User: The target is a YlbF family regulator from Halarsenatibacteraceae: MALIEKAEALADEIVESSEFKEMKRAEKNITEDDEAKELMEEFQSAQQRVQMAQMNGQSLGQDQQKEIQNLQAKMQSNPKISDFIEAQQNFSKVMETVNQTISEAIENSEAGSIITE

The starting nanobody is: QVQLQESGGGLVQAGGSLRLSCAVSGISFSFHQNYWYRQAPGKQRELVAIIDKKGKGQYADSAKGRFTISRDNTKNTVYLQMDNLKPEDTAVYYCNAQDYFKDYWGQGTQVTVSS

Predicted complex (target, then binder):
Amino acid sequence: MALIEKAEALADEIVESSEFKEMKRAEKNITEDDEAKELMEEFQSAQQRVQMAQMNGQSLGQDQQKEIQNLQAKMQSNPKISDFIEAQQNFSKVMETVNQTISEAIENSEAGSIITE
Amino acid sequence: QVQLQESGGGLVQAGGSLRLSCAVSGISFSFHQNYWYRQAPGKQRELVAIIDKKGKGQYADSAKGRFTISRDNTKNTVYLQMDNLKPEDTAVYYCNAQDYFKDYWGQGTQVTVSS
């Protein structure tokens, strides 16, 4: 089996995982809910204004800082956005396990038998 | 949890080019923004480039016209093409991803530009 074929099989398993499917379902739930969608867009616009100000050498005003904090609080209380954040964390754990398994295999090969059983 | 892995740094002569890569895993590529930062010795970390989810890049004045940020959604990878490099571009370059509540950082890749 070619290395690429194994990587494709792993990718197939990842996208079939419940964690990935729940993350994609939670994303869809946000895009189909006008309130959640508007809140996400409002936050993303505020973040972009912050980043543009930083690139232009400007500091944030207190009103801009309060706007970001208020939007974060609203997003944490929105059940669809909250569900997405949790689903993404769960999927992130899946990817961490995959990456760690690969990294440990490579390290064991490079380190020989010095440390691991 | 979220993994950002930078690569592509190295030593290059002034006027040369490098392409940095950042592989991103463990978060939705649809709902986060990506950034490249750099930090020279003894200086504060500074924002170099931003790419939004639609692929539009924005650049600091020091990078404008010389650097190009891009992303390949099929590979979950963000790139920084750096052309016409100058000694003042010498720094550790960091990939950053930002979602609603958290920043995620890579370990950095060293870029050294000799005169």

How does it sit?

Model: The structures are models, so every effect on binding is a prediction, not a measurement. Numbering runs sequentially along each chain, without an antibody scheme.

The nanobody lies against the target's helices. In CDR1, Ser28 hydrogen-bonds to target Glu27, and Phe31 rests against Ile30, Met40 and Phe84. CDR2 meets target Gln51, Met52 and Met55, while CDR3's Tyr100 and Phe101 lie around target Met75 and Ile85.

User: What happens with G26E and S28G in CDR1?

Model: They are expected to hurt, so the start remains the working design. Gly26 only grazes the target, but Ser28 hydrogen-bonds to target Glu27 and Gln88. The variant has no reliable placement, perhaps because glycine lacks serine's hydroxyl.

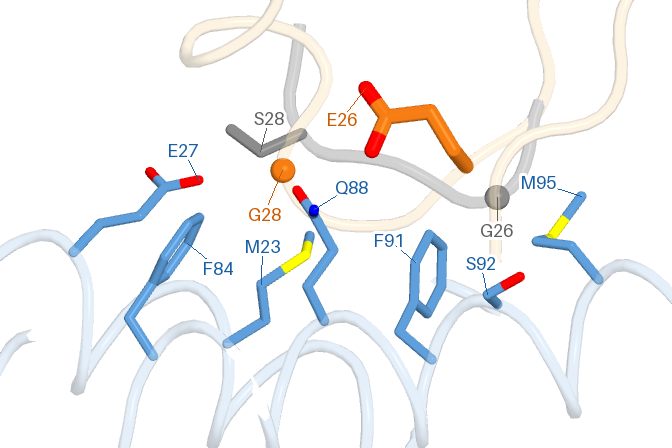
S28G and G26E overlaid on the earlier pose near target Glu27 and Gln88, with old side chains gray, new ones orange and target residues blue. Only one of the repeated predictions is pictured each time, with dashes for its possible hydrogen bonds; the text goes by what most predictions agree on, which may be fewer bonds.

User: And Q58N in CDR2 with Y100F in CDR3?

Model: This pair is expected to help and becomes the working design. Asn58 still touches target Met52. Phe100 keeps tyrosine's contacts with target Met40, Phe43, Met75 and Ile85 and adds Phe84, all nonpolar neighbors.

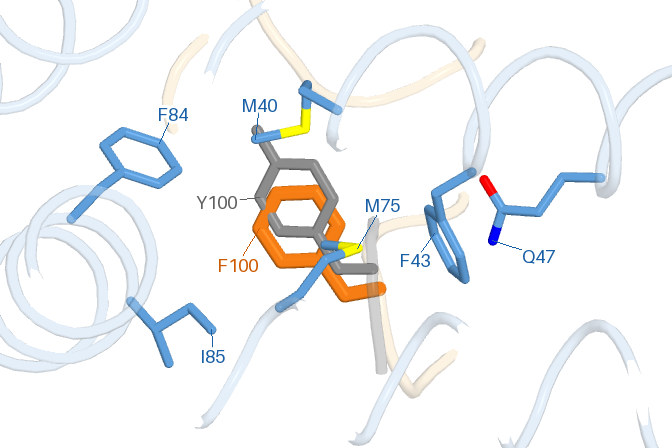
Y100F among target Met40, Phe43 and Phe84.

User: S28H with F101I?

Model: They are expected to hurt badly and are dropped. The binder no longer settles convincingly. Histidine may crowd Ser28's spot beside target Glu27, but Phe101, which meets target Gln72, Gln76 and Ile85, changes too.

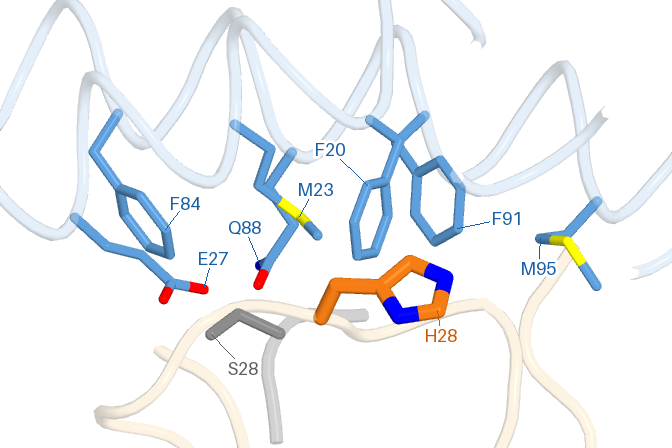
S28H overlaid on the earlier pose near target Glu27 and Phe84.

User: F100Y alone?

Model: Restoring tyrosine is expected to hurt, so Phe100 stays. Contact with target Ile85 disappears. This isolates the hydroxyl, which probably suits the greasy patch poorly.

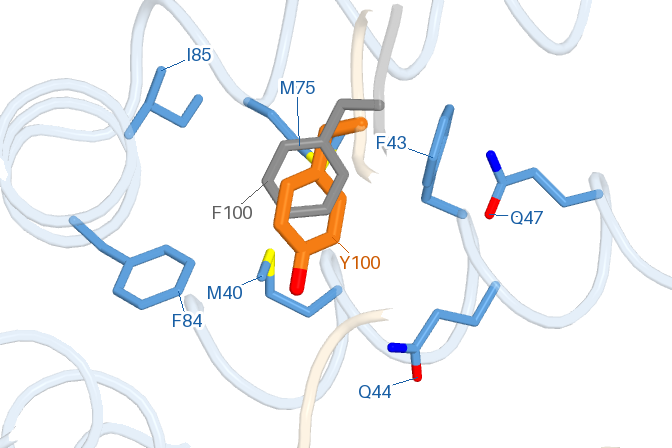
F100Y near target Phe43, Met75 and Ile85.

User: G26D and F31Y?

Model: These are expected to hurt greatly and are discarded. No dependable pose emerges. Phe31 lies against target Ile30, Met40 and Phe84, where a hydroxyl could be costly, though the acid replacing Gly26 may also matter.

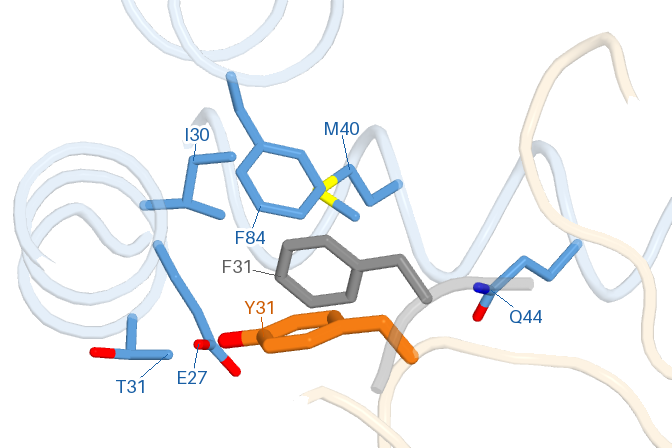
F31Y near target Ile30, Met40 and Phe84.

User: Q98R and F101N in CDR3?

Model: The pair is expected to hurt and is left behind. Arg98 keeps glutamine's contact with target Gln47 and adds a hydrogen bond to Gln51. However, Asn101 loses the ring's contacts, and binder Asp99 loses a backbone bond to target Gln47.

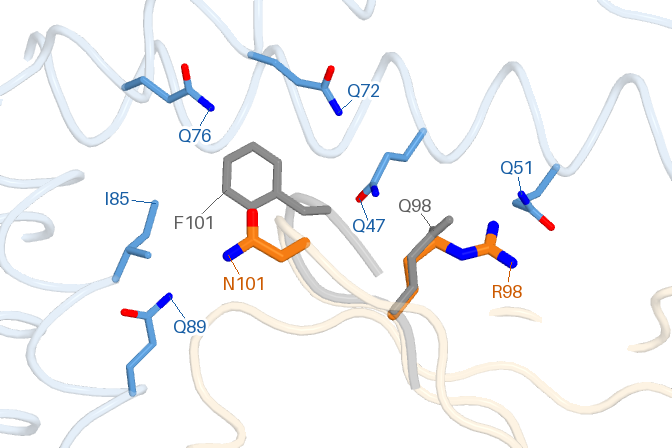
F101N and Q98R with target Gln47, Gln51 and Gln72.

User: Q33K in CDR1 with N58Q?

Model: This round is expected to hurt severely, and neither replacement stays. The pose becomes uncertain. Gln33 hydrogen-bonds to target Gln47 and the Gln44 backbone; lysine, able only to donate such bonds, may fit poorly. Gln58 merely restores the starting residue.

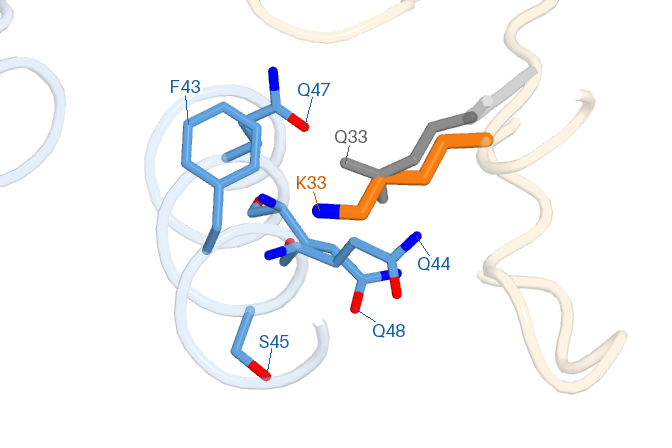
Q33K overlaid on the earlier pose near target Gln44 and Gln47.

User: N58D with Q98R?

Model: They are expected to hurt and are set aside. Asp58 keeps target Met52 and bonds to Gln48, while Arg98 again bonds to target Gln51. The added hydrogen bonds leave the decline unexplained.

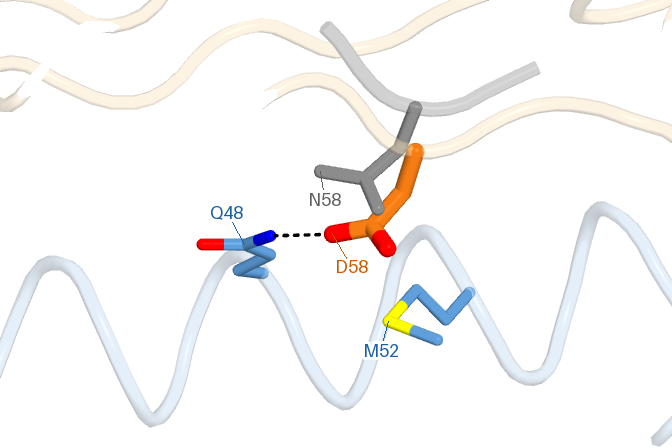
N58D beside target Gln48 and Met52.

User: S30V in CDR1?

Model: It is expected to make little difference, so Ser30 stays. Both side chains lean on target Glu27.

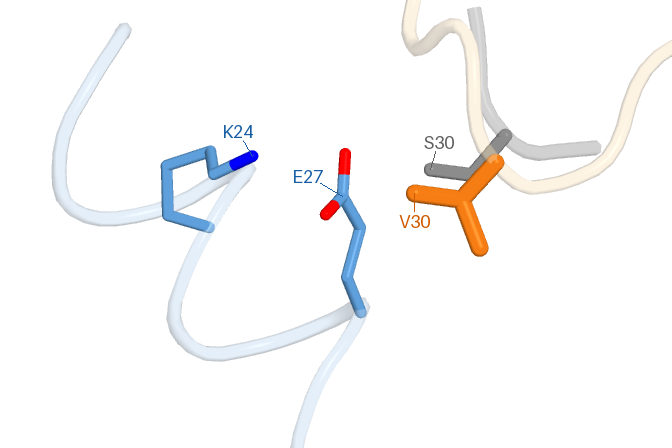
S30V near target Lys24 and Glu27.

User: N58Y and Y59Q in CDR2?

Model: Little change is expected, and neither is kept. Tyr58 meets target Met52 as asparagine does, and position 59 still just brushes target Met55. Binder Gln33 stops resting against target Gln44.

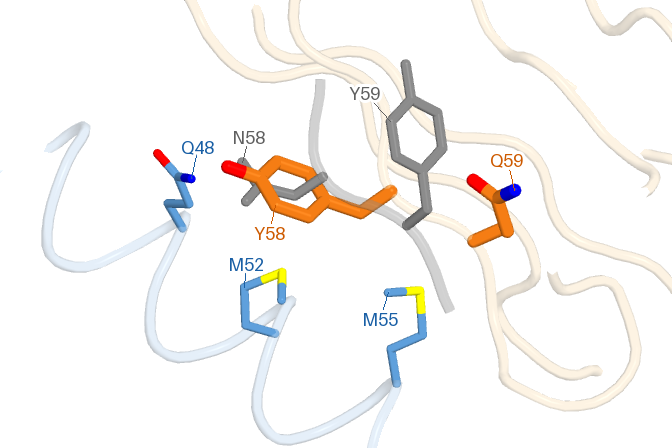
N58Y and Y59Q near target Met52 and Met55.

User: Y35R in CDR1 with K53Y in CDR2?

Model: The effect is expected to be neutral, leaving the working design unchanged. Arg35 keeps its contact with target Gln51 and adds a hydrogen bond. Tyr53 trades lysine's salt bridge with target Glu41 for contact with Gln44. Gains and losses may cancel.

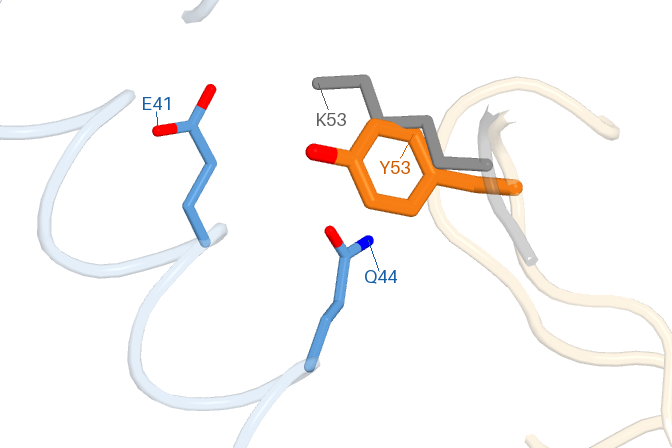
K53Y near target Glu41 and Gln44.

User: K53F and K54R?

Model: Together they are expected to help, and both join the working design. Phe53 spreads across target Lys37, Met40, Glu41 and Gln44. Arg54, replacing a lysine without lasting contacts, takes over the Glu41 salt bridge. The benefit may come from adding packing while preserving that charge pair.

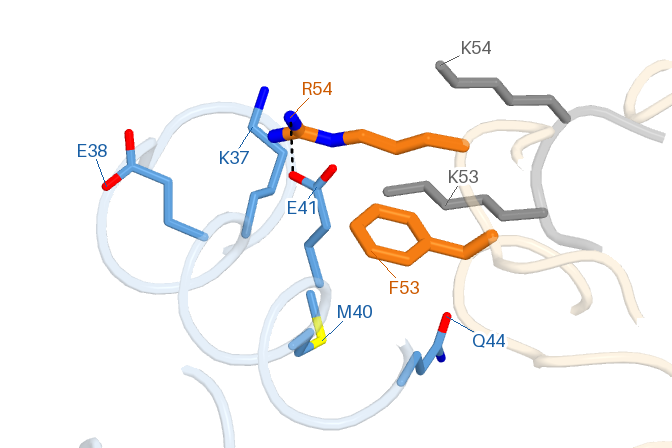
K53F and K54R with target Lys37, Met40 and Glu41.

User: F31W with I50N?

Model: These are expected to hurt substantially and are rejected. Trp31 touches the same residues as phenylalanine, but binder Phe53 loses target Met40, possibly through crowding. In CDR2, Asn50 exchanges isoleucine's packing against target Gln48 and Gln51 for a hydrogen bond to Gln48.

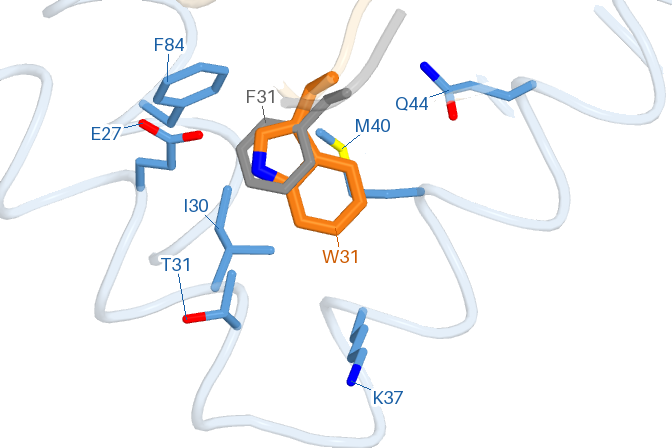
F31W near target Ile30, Met40 and Phe84.

User: N34L in CDR1 and D52N in CDR2?

Model: The pair is expected to help and is carried forward. Asn52 keeps contact with target Gln44 while removing a negative charge near target Glu41, plausibly easing repulsion. Position 34 makes no consistent target contact either way, so its share is unclear.

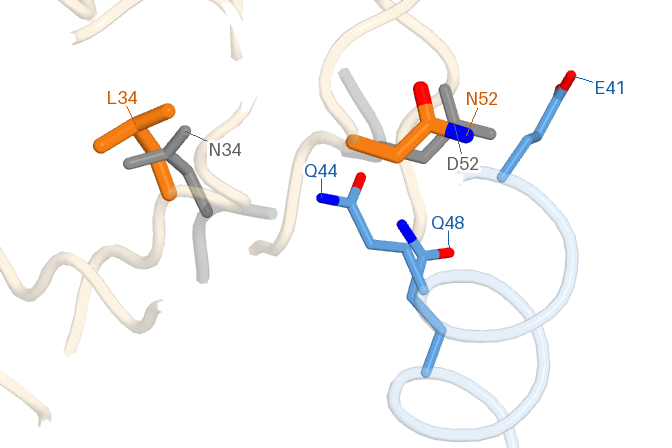
D52N and N34L with target Glu41 and Gln44.

User: S28V with F101I?

Model: They are expected to hurt, so neither remains. Val28 preserves serine's packing but cannot make its hydrogen bond to target Glu27, a possible cause. Position 101 also shifts from target Gln76 to Gln89.

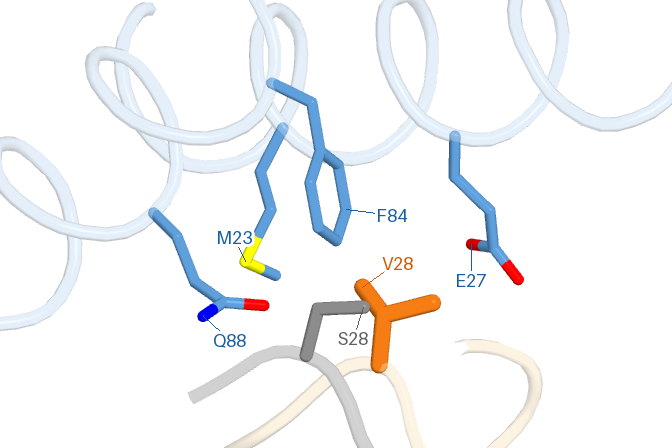
S28V near target Met23, Glu27 and Phe84.

User: D99F in CDR3?

Model: This replacement is expected to help and enters the working design. Aspartate's hydrogen bond to target Gln88 gives way to a ring against Met40, Phe84 and Ile85. Covering that nonpolar surface apparently outweighs the lost bond.

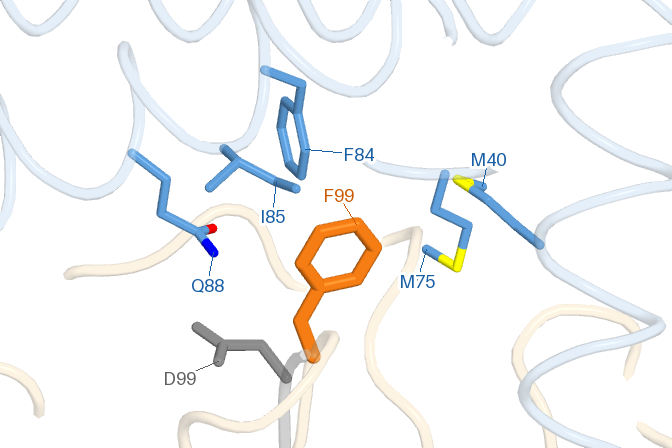
D99F among target Met40, Phe84 and Ile85.

User: F53I and Y59G?

Model: They are expected to hurt sharply and are abandoned. Ile53 retains only target Glu41, losing Lys37, Met40 and Gln44, so greasiness alone seems insufficient. Gly59 gives up only faint contacts, but could loosen the fold.

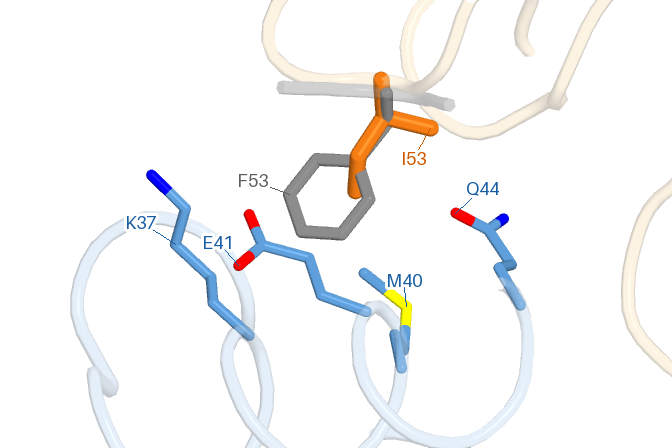
F53I near target Lys37, Met40 and Glu41.

User: I50Q and F53D?

Model: This combination is expected to hurt heavily and is not adopted. Gln50 keeps target Gln48 but loses Gln51. Asp53 forfeits the ring's packing, scarcely reaches target Gln44, and may be repelled by Glu41.

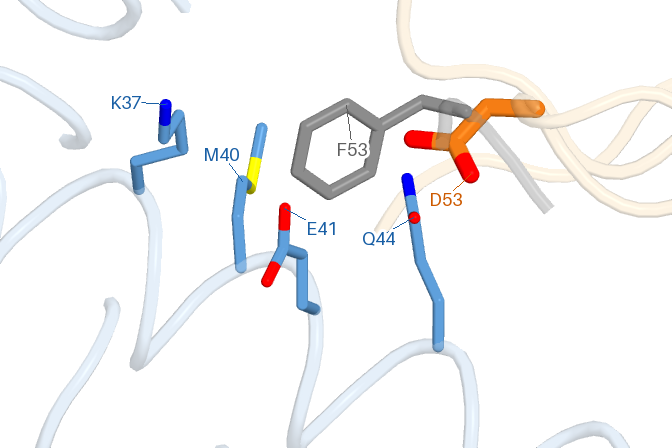
F53D near target Glu41 and Gln44.

User: F101N alone?

Model: It is expected to leave binding about the same, and Phe101 stays. Asparagine loses the contacts with target Phe43, Ile68 and Gln72, so this ring seems dispensable in the present design.

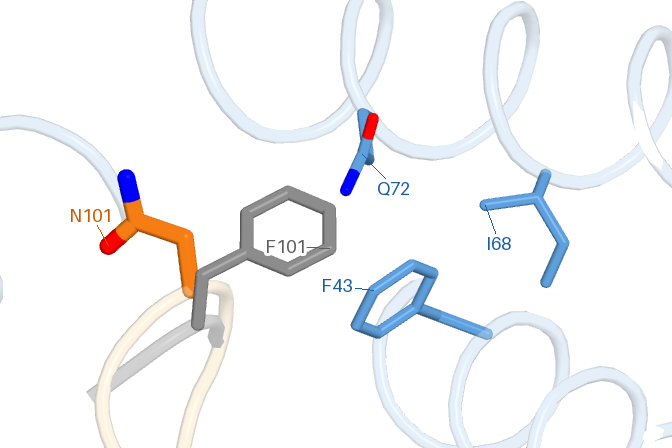
F101N near target Phe43, Ile68 and Gln72.

User: Which design is best overall?

Model: The one carrying N34L, D52N, K53F, K54R, Q58N, D99F and Y100F. It has a confidently modeled interface and is predicted to bind far better than the start: QVQLQESGGGLVQAGGSLRLSCAVSGISFSFHQLYWYRQAPGKQRELVAIINFRGKGNYADSAKGRFTISRDNTKNTVYLQMDNLKPEDTAVYYCNAQFFFKDYWGQGTQVTVSS

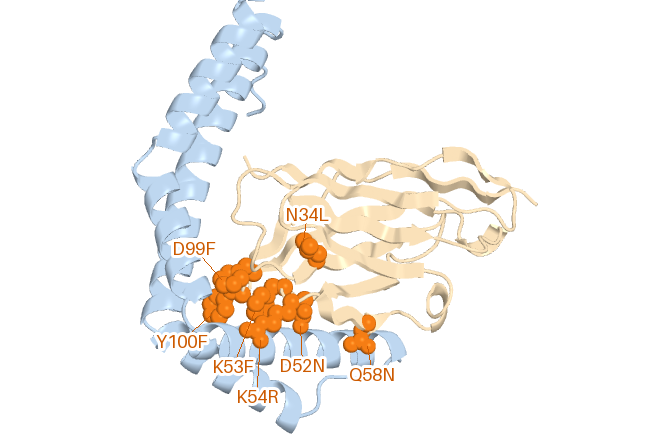
The final complex, with the target pale blue, the binder pale orange and side chains that differ from the start as orange spheres.

User: What does this target want from a binder?

Model: The predictions favor phenylalanines at binder positions 31, 53, 99 and 100, covering the largely nonpolar surface around target Met40, Phe43, Phe84 and Ile85. Single replacements support Phe99 and Phe100; the other evidence comes from pairs.

Around that core, they favor a small hydroxyl at binder position 28 for target Glu27, and neutral Asn52 with positive Arg54 near target Glu41. Gln33 and Ile50 suit the target's glutamine-rich stretch from Gln44 to Gln51. Binder positions 30 and 101 look more tolerant.

They disfavor tyrosine at binder position 100 and, less certainly, larger rings at 31, isoleucine at 53, arginine at 98, and acidic side chains near target Glu41. Extra hydrogen bonds alone do not reliably improve predicted binding.